# Shaping an antibody against a HEAT repeat protein

The starting design is an antibody Fv that sits across the helices and loops of a HEAT repeat domain-containing protein from Streptomyces rochei.

Starting design: VH: EVQLQESGPSLVKPSQTLSLTCSVTGDSADRLLISWIRKFPGNKLEYMGYISRTGVPFYHPSLKSRISITRDTSKNQHYLQLSSVTTEDTATYYCANFPQDYWGEGTLVTVSA VL: DIVLTQSPATLSVTPGDSVSLSCRASQSVRLFLHWYQQKSHESPRLLIKYASMLESGIPSRFSGSGSGTDFTLSINSVETEDFGMYFCQQVGYNPWTFGGGTKLEIK

Target: ERWPDREDAYTTVLDTARNPNTNDDTRDVAVRVLAERWPDREDAYTTVLDTARNPNTNDDTRDVAVQALGEWWSDREDAYTTVLDIARNPNTNDDTRTAAVRALGEQWPDREDTYTTVLDIARNPNAASRGFAMHVLGDRWPDRE

Computed backbone of the complex, before any changes:
């Protein structure tokens, strides 16, 4: 009974996530649902990836996209490098940088670039995310310097 | 379309390790995010953690020192281990996908001397 | 952790009554709140996802509303099969947490 509606549901959610007139809360849900329900669809992945990469995306929506990349596509190299670049970019706002550091620590703890990126943020006395980066450093790499 | 079933011992002694298996069947079973949730006496639910479809676990911080969630993708089985149990770990243990629209039947585990 | 407070703890009603169950979050979870029903000796069943989206196969007498910190599950004209426990869950921020539940019982 629900099988005929799967493709219609997918295209509806995809269009909702992509539509610039969608309100922010609804877009947040659409982005999250794309990852949860259709992680094997390439258009779902590229939509979430593009949402994370676009600095004009609302901060809350960007945070959702960054978390979704880590939770559902941690095996994709361009998902990793996107989140890594967000954490490293000096123009990234503080809330989005914190979300990127969280996703890196949760989903890519074994990557050396994750460690060095989190360490660099923790050592930067001017970084607003410094305290959170120090927490992630102590949590994930307690035996390193 | 997806079915989950917990299995393991119903009685565990304090200080031992609780080990449970979640067997997942159905289409797309090998690509699910699998969560572990427990229900204490008194109807209190606790989200214990998950393992992502790519094999990366997340643990509730209060359990982090004692919990391990792993999987065997060739068998579509997921494993919960909780070490150093006490009577306060007595609960019904469930596995579920995310967003929890498929749940196992649950298995009651009693921790008693 | 985000604490979800459900009220009332117990709600006694006659079939045919309409009821509302409350879930209040200790901080905003935006729309990232789900509602579950659990009957005796059964596993939880997802009713409402993302505050207001009715899950497929759930009767239309169930509806959800709210955002941020205040959420409501409504049952229009309770049926005998509806008695049991109801839980809210926030899925906005790890660790995901559940409310303490509301027991819906026959008067």

All structures, and all gains, losses and ties in binding, are computed rather than measured. H: and L: mark the binder's heavy and light chains, each numbered sequentially. Unprefixed residues are the target's.

On the helices, L:Tyr50 rests against Val29, Arg32 and Val33 and hydrogen-bonds to Glu36, with L:Phe32 alongside. H:Leu33, H:Arg53 and H:Phe98 gather around Trp72. Salt bridges link H:Arg31 and H:Arg53 to Asp40, L:Arg30 to Asp28 and Asp60, and H:Asp101 to Arg37. Each trial modifies the best design so far, called the parent sequence.

## Trial 1

Can a variant with H:valine 56 to isoleucine and L:tyrosine 50 to glutamate out-bind the parent sequence?

No, it is predicted to fall far short. No reliable pose emerges, so its contacts are unknown. Glutamate would replace a ring lying on two target valines with a negative charge near Glu36, plausibly a poor exchange.

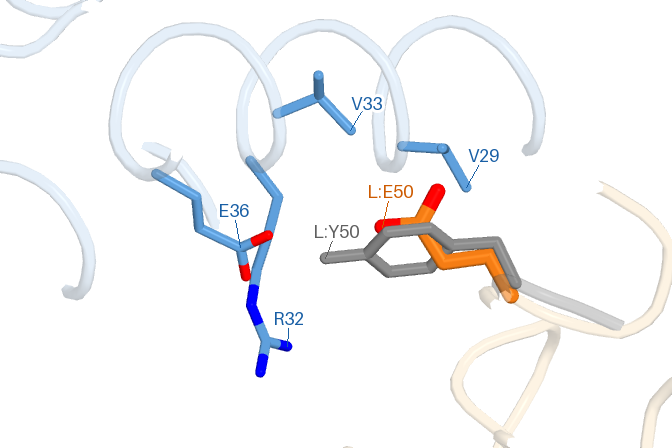
L:tyrosine 50 to glutamate, overlaid on the earlier pose, with the old side chain gray, the new one orange, and target Val29, Arg32, Val33 and Glu36 blue. These views use one predicted model apiece and draw its polar contacts as dashes; some don't hold up in repeat predictions, and the text doesn't count them.

## Trial 2

Do H:valine 56 to asparagine and L:valine 91 to glutamine affect binding?

They seem to: predicted binding weakens greatly. H:Asn56 still touches Gln107 and adds a hydrogen bond to its backbone, while L:Gln91 keeps the backbone hydrogen bond that valine makes to Arg32. These contacts do not explain the loss.

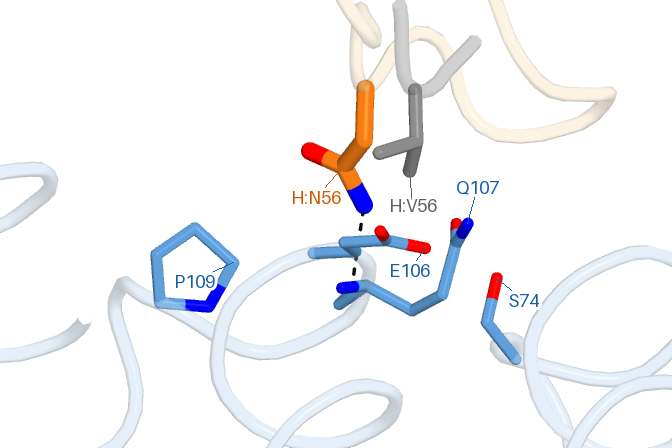
H:valine 56 to asparagine, with target Ser74, Glu106, Gln107 and Pro109.

## Trial 3

Is pairing H:arginine 31 to tyrosine with L:tyrosine 50 to tryptophan affinity-enhancing, affinity-reducing or neutral?

Strongly affinity-reducing, by prediction. The variant cannot be placed with confidence. Tyrosine cannot reproduce the salt bridge to Asp40, and the bulkier tryptophan lacks a hydroxyl for Glu36, so either substitution could be responsible.

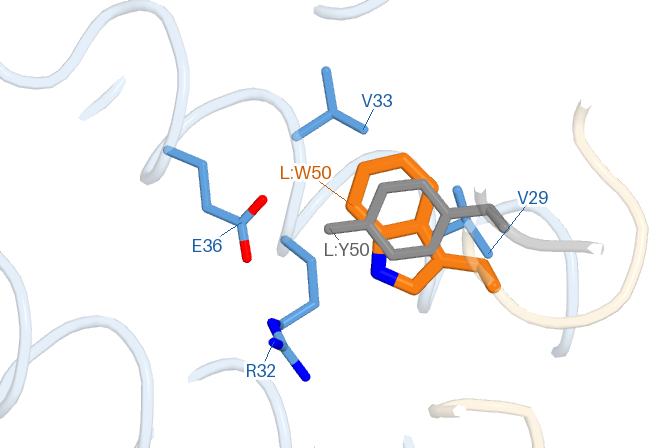
L:tyrosine 50 to tryptophan, with target Val29, Arg32, Val33 and Glu36.

## Trial 4

Is it fair to say that H:arginine 53 to lysine with L:phenylalanine 32 to leucine outperforms the parent sequence?

No, it is expected to underperform badly, and its pose is uncertain. In the parent sequence, H:Arg53 touches Pro39 and Trp72 while pairing with Asp40, and L:Phe32 covers Asp28, Val29, Arg32 and Val64. The substitutions preserve charge and hydrophobicity respectively, which suggests that a broad, flat shape matters at one or both sites.

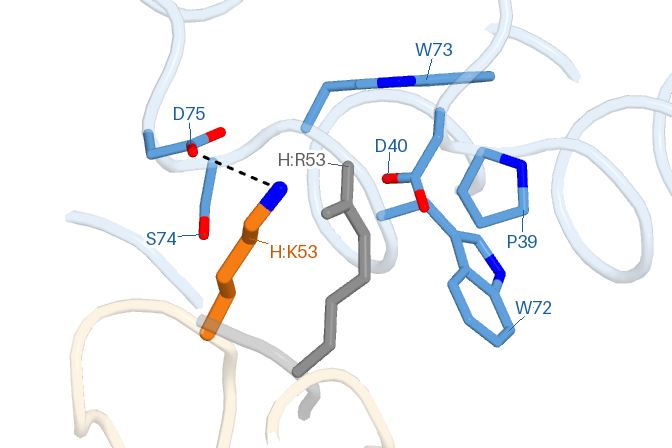
H:arginine 53 to lysine, with target residues including Pro39, Asp40 and Trp72.

## Trial 5

Can H:phenylalanine 98 to arginine with L:valine 91 to arginine beat the parent sequence?

Yes, it is predicted to, and both substitutions carry forward. The phenylalanine lies against Glu36 and Trp72, whereas H:Arg98 keeps Trp72 and forms a salt bridge with Glu71. L:Arg91 retains the backbone bond to Arg32. Elsewhere, H:Tyr50 gains a hydrogen bond to Gln107, H:Val56 shifts to Pro109, and H:Arg53 loses its packing. The new charge pair is a plausible cause, though neither substitution is tested alone.

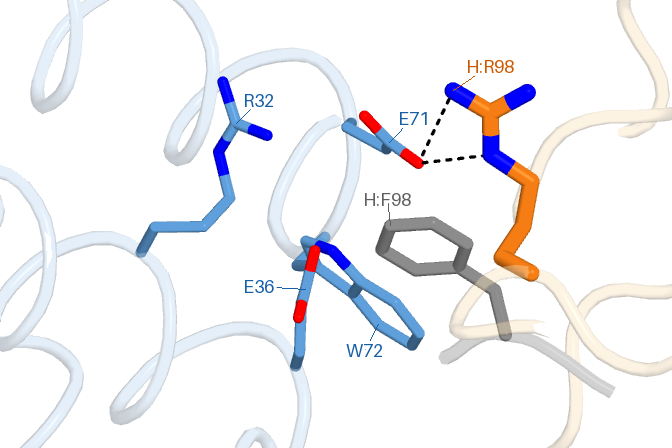
H:phenylalanine 98 to arginine, with target Arg32, Glu36, Glu71 and Trp72.

## Trial 6

Does binding change with H:proline 99 to glutamate and L:tyrosine 50 to asparagine?

Apparently so: modelled binding is much weaker. L:Asn50 reaches only Val29, giving up Arg32, Val33 and the hydrogen bond to Glu36. H:Glu99 keeps proline's contact with Glu36 and adds Trp72, but sets one acid beside another. Both costs may outweigh a new salt bridge between L:Glu55 and Arg37.

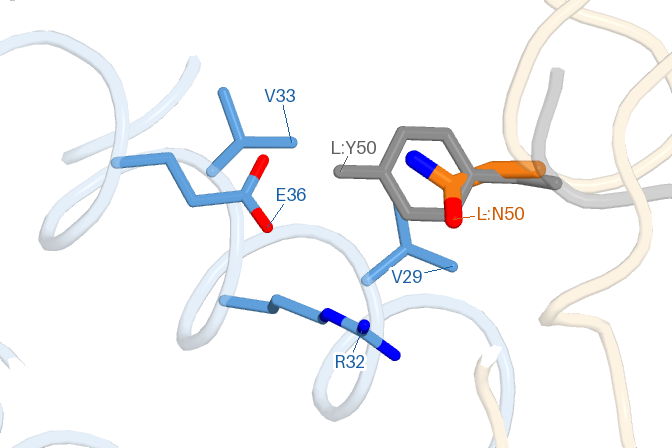
L:tyrosine 50 to asparagine, with target Val29, Arg32, Val33 and Glu36.

## Trial 7

Do H:arginine 53 to tyrosine and H:valine 56 to leucine enhance affinity, reduce it or leave it alone?

They sharply reduce predicted affinity. H:Tyr53 hydrogen-bonds to Trp72, Ser74 and Asp75, and H:Leu56 touches Gln107 as well as Pro109. However, arginine's salt bridge to Asp40 is gone, and the added contacts may not repay that loss.

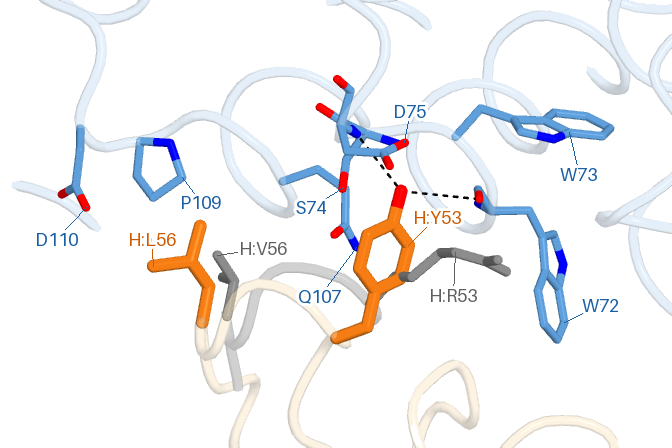
H:arginine 53 to tyrosine and H:valine 56 to leucine, with target residues including Trp72, Ser74, Asp75, Gln107 and Pro109.

## Trial 8

Is it true that L:tyrosine 50 to alanine with L:serine 56 to threonine outperforms the parent sequence?

No, it is computed to underperform. Of the tyrosine's partners, alanine keeps only Val29. L:Thr56 merely trades a glancing contact with Arg2 for others with Trp3 and Asp5, so the missing ring and hydroxyl are the likelier cause. Packing against Glu106 and Arg102 also lapses.

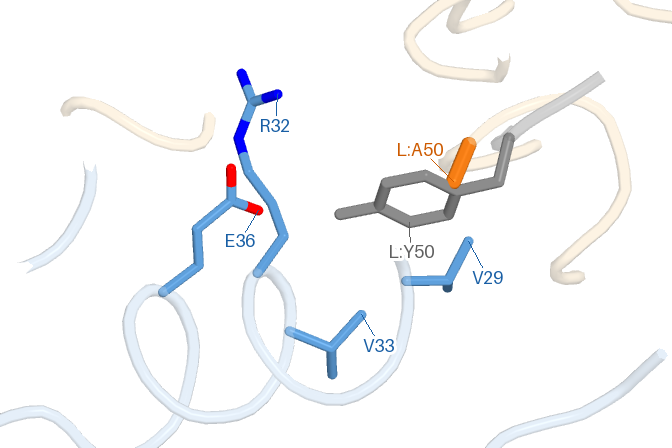
L:tyrosine 50 to alanine, with target Val29, Arg32, Val33 and Glu36.

## Trial 9

Can a variant with H:leucine 33 to isoleucine and L:tyrosine 93 to arginine out-bind the parent sequence?

Yes, in the prediction it can, and both substitutions are kept. H:Ile33 holds on to Trp72 and also touches Glu71, while H:Arg53 settles back against Trp72. L:Arg93 lies against Arg102 as the tyrosine does, despite their like charges. Closer packing around Trp72 may help, and nearby Asp63 may offset the repulsion, but the contributions cannot be separated.

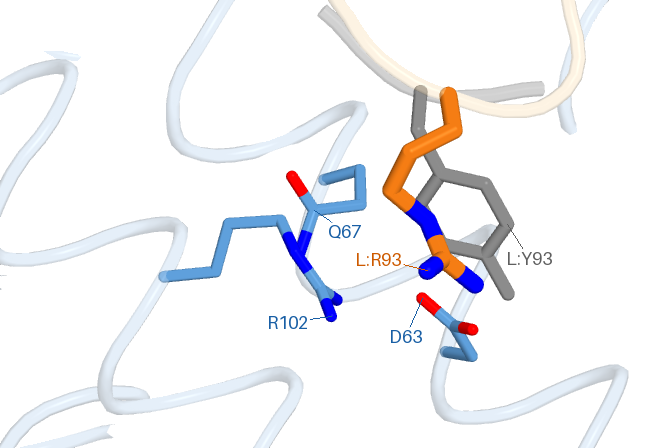
L:tyrosine 93 to arginine, with target Asp63, Gln67 and Arg102.

## Trial 10

Do H:phenylalanine 58 to lysine and L:asparagine 94 to arginine make a difference?

They seem to: predicted binding drops steeply, leaving no dependable pose. Both original residues meet Glu106, the phenylalanine through packing and the asparagine through a hydrogen bond. Positive charges might seem suited to that acid, but these long side chains may not fit around it.

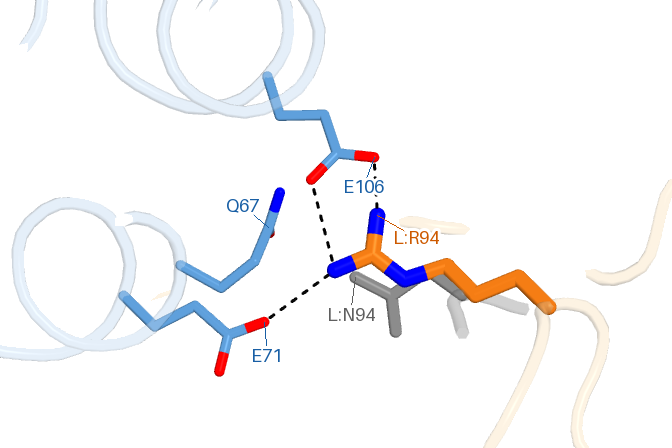
L:asparagine 94 to arginine, with target Gln67, Glu71 and Glu106.

## Trial 11

Is H:threonine 54 to serine with L:glycine 92 to leucine affinity-enhancing, affinity-reducing or neutral?

Affinity-enhancing, as modelled, and both enter the parent sequence. H:Ser54 preserves the hydrogen bond to Ser74 but sheds threonine's contact with Asp75. L:Leu92 grazes Arg32, where glycine has no lasting partner. L:Arg30 gains a salt bridge to Asp63, so the benefit may be indirect.

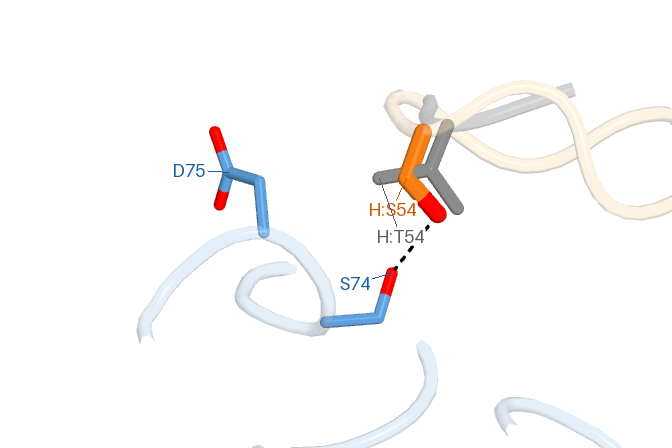
H:threonine 54 to serine, with target Ser74 and Asp75.

## Trial 12

Is it accurate to say that H:tyrosine 50 to histidine with H:phenylalanine 58 to tyrosine outperforms the parent sequence?

No, predicted performance is about on par, and the parent sequence stays. H:His50 loses the hydrogen bond to Gln107, and H:Tyr58 only brushes Glu106, suggesting that neither original contact is essential.

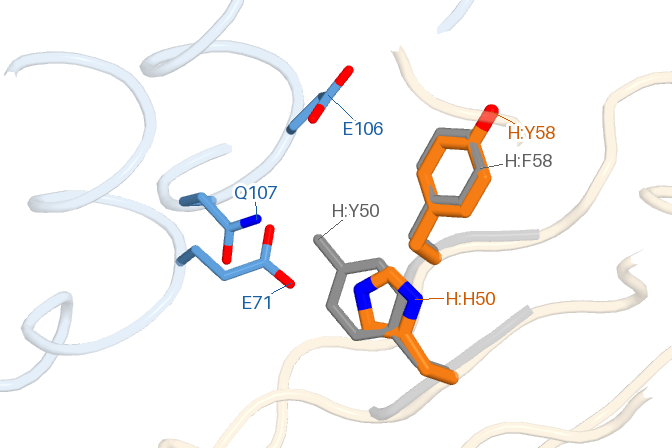
H:tyrosine 50 to histidine and H:phenylalanine 58 to tyrosine, with target Glu71, Glu106 and Gln107.

## Trial 13

Can H:proline 57 to tryptophan with L:tyrosine 50 to arginine surpass the parent sequence?

No, its computed binding falls far short, and it has no trustworthy pose. H:Pro57 only skims Arg140, although it may shape its own loop. L:Arg50 could in principle pair with Glu36, but would take the ring away from Val29 and Val33 and put positive charge beside Arg32.

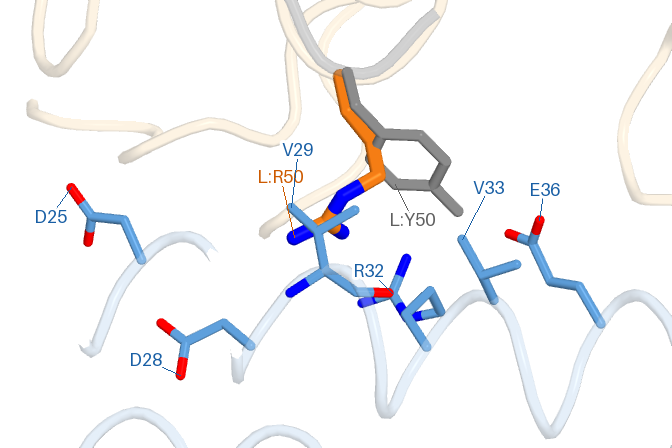
L:tyrosine 50 to arginine, overlaid on the earlier pose, with target residues including Val29, Arg32, Val33 and Glu36.

## Trial 14

Do H:isoleucine 33 to threonine and H:phenylalanine 58 to valine affect binding?

They don't appear to: predicted binding is about the same, and neither is kept. H:Thr33 loses Trp72, H:Val58 makes only faint contact with Glu106 and Gln107, and H:Arg98 loses its packing against Glu71 and Trp72. A new hydrogen bond from H:Ser54 to the Asp75 backbone may compensate, but the contacts do not fully explain the tie.

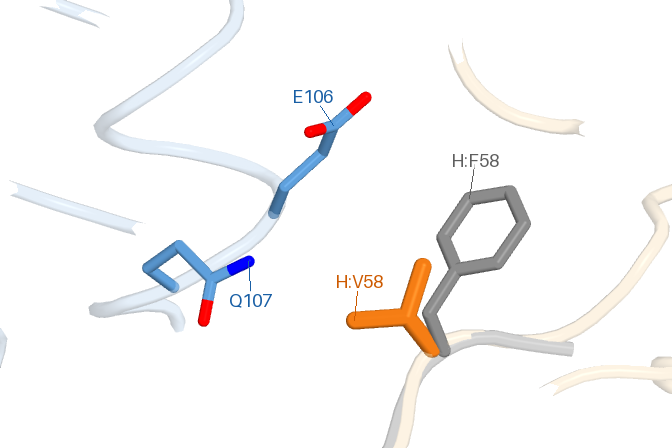
H:phenylalanine 58 to valine, with target Glu106 and Gln107.

## What this target wants

The best design comes from trial 11 and includes the substitutions of trials 5 and 9. It has a confidently modelled interface and is predicted to bind far better than the start.

Final design: VH: EVQLQESGPSLVKPSQTLSLTCSVTGDSADRLIISWIRKFPGNKLEYMGYISRSGVPFYHPSLKSRISITRDTSKNQHYLQLSSVTTEDTATYYCANRPQDYWGEGTLVTVSA VL: DIVLTQSPATLSVTPGDSVSLSCRASQSVRLFLHWYQQKSHESPRLLIKYASMLESGIPSRFSGSGSGTDFTLSINSVETEDFGMYFCQQRLRNPWTFGGGTKLEIK

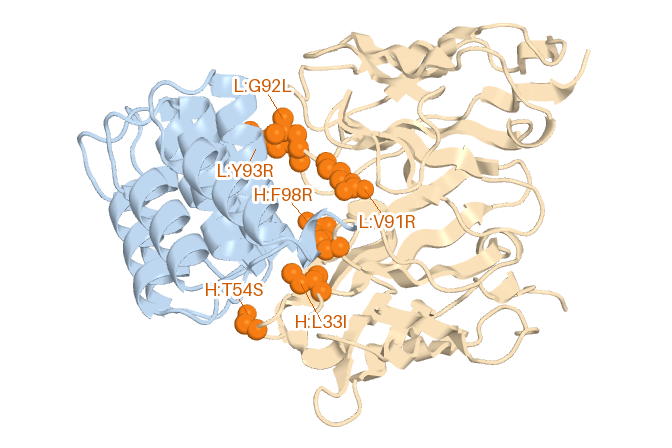
The final complex, with the target pale blue, the binder pale orange, and side chains that differ from the start as orange spheres.

The predictions favor arginines that reach the target's acids: H:Arg31 and H:Arg53 at Asp40, H:Arg98 at Glu71, L:Arg30 at Asp28, Asp60 and Asp63, and L:Arg93 at Asp63. On the helical patch around Arg32, they favor the aromatic L:Phe32 and especially L:Tyr50, which combines packing with a hydrogen bond. They also accommodate a small hydroxyl at H:54 for Ser74, arginine at L:91 and leucine at L:92, while H:33, H:50 and H:58 tolerate some variation.

Every variant replacing L:Tyr50 or H:Arg53 fares worse, although each carries a second substitution. The predictions therefore favor keeping both, and avoiding long, positively charged side chains together at H:58 and L:94, where a compact asparagine already meets Glu106.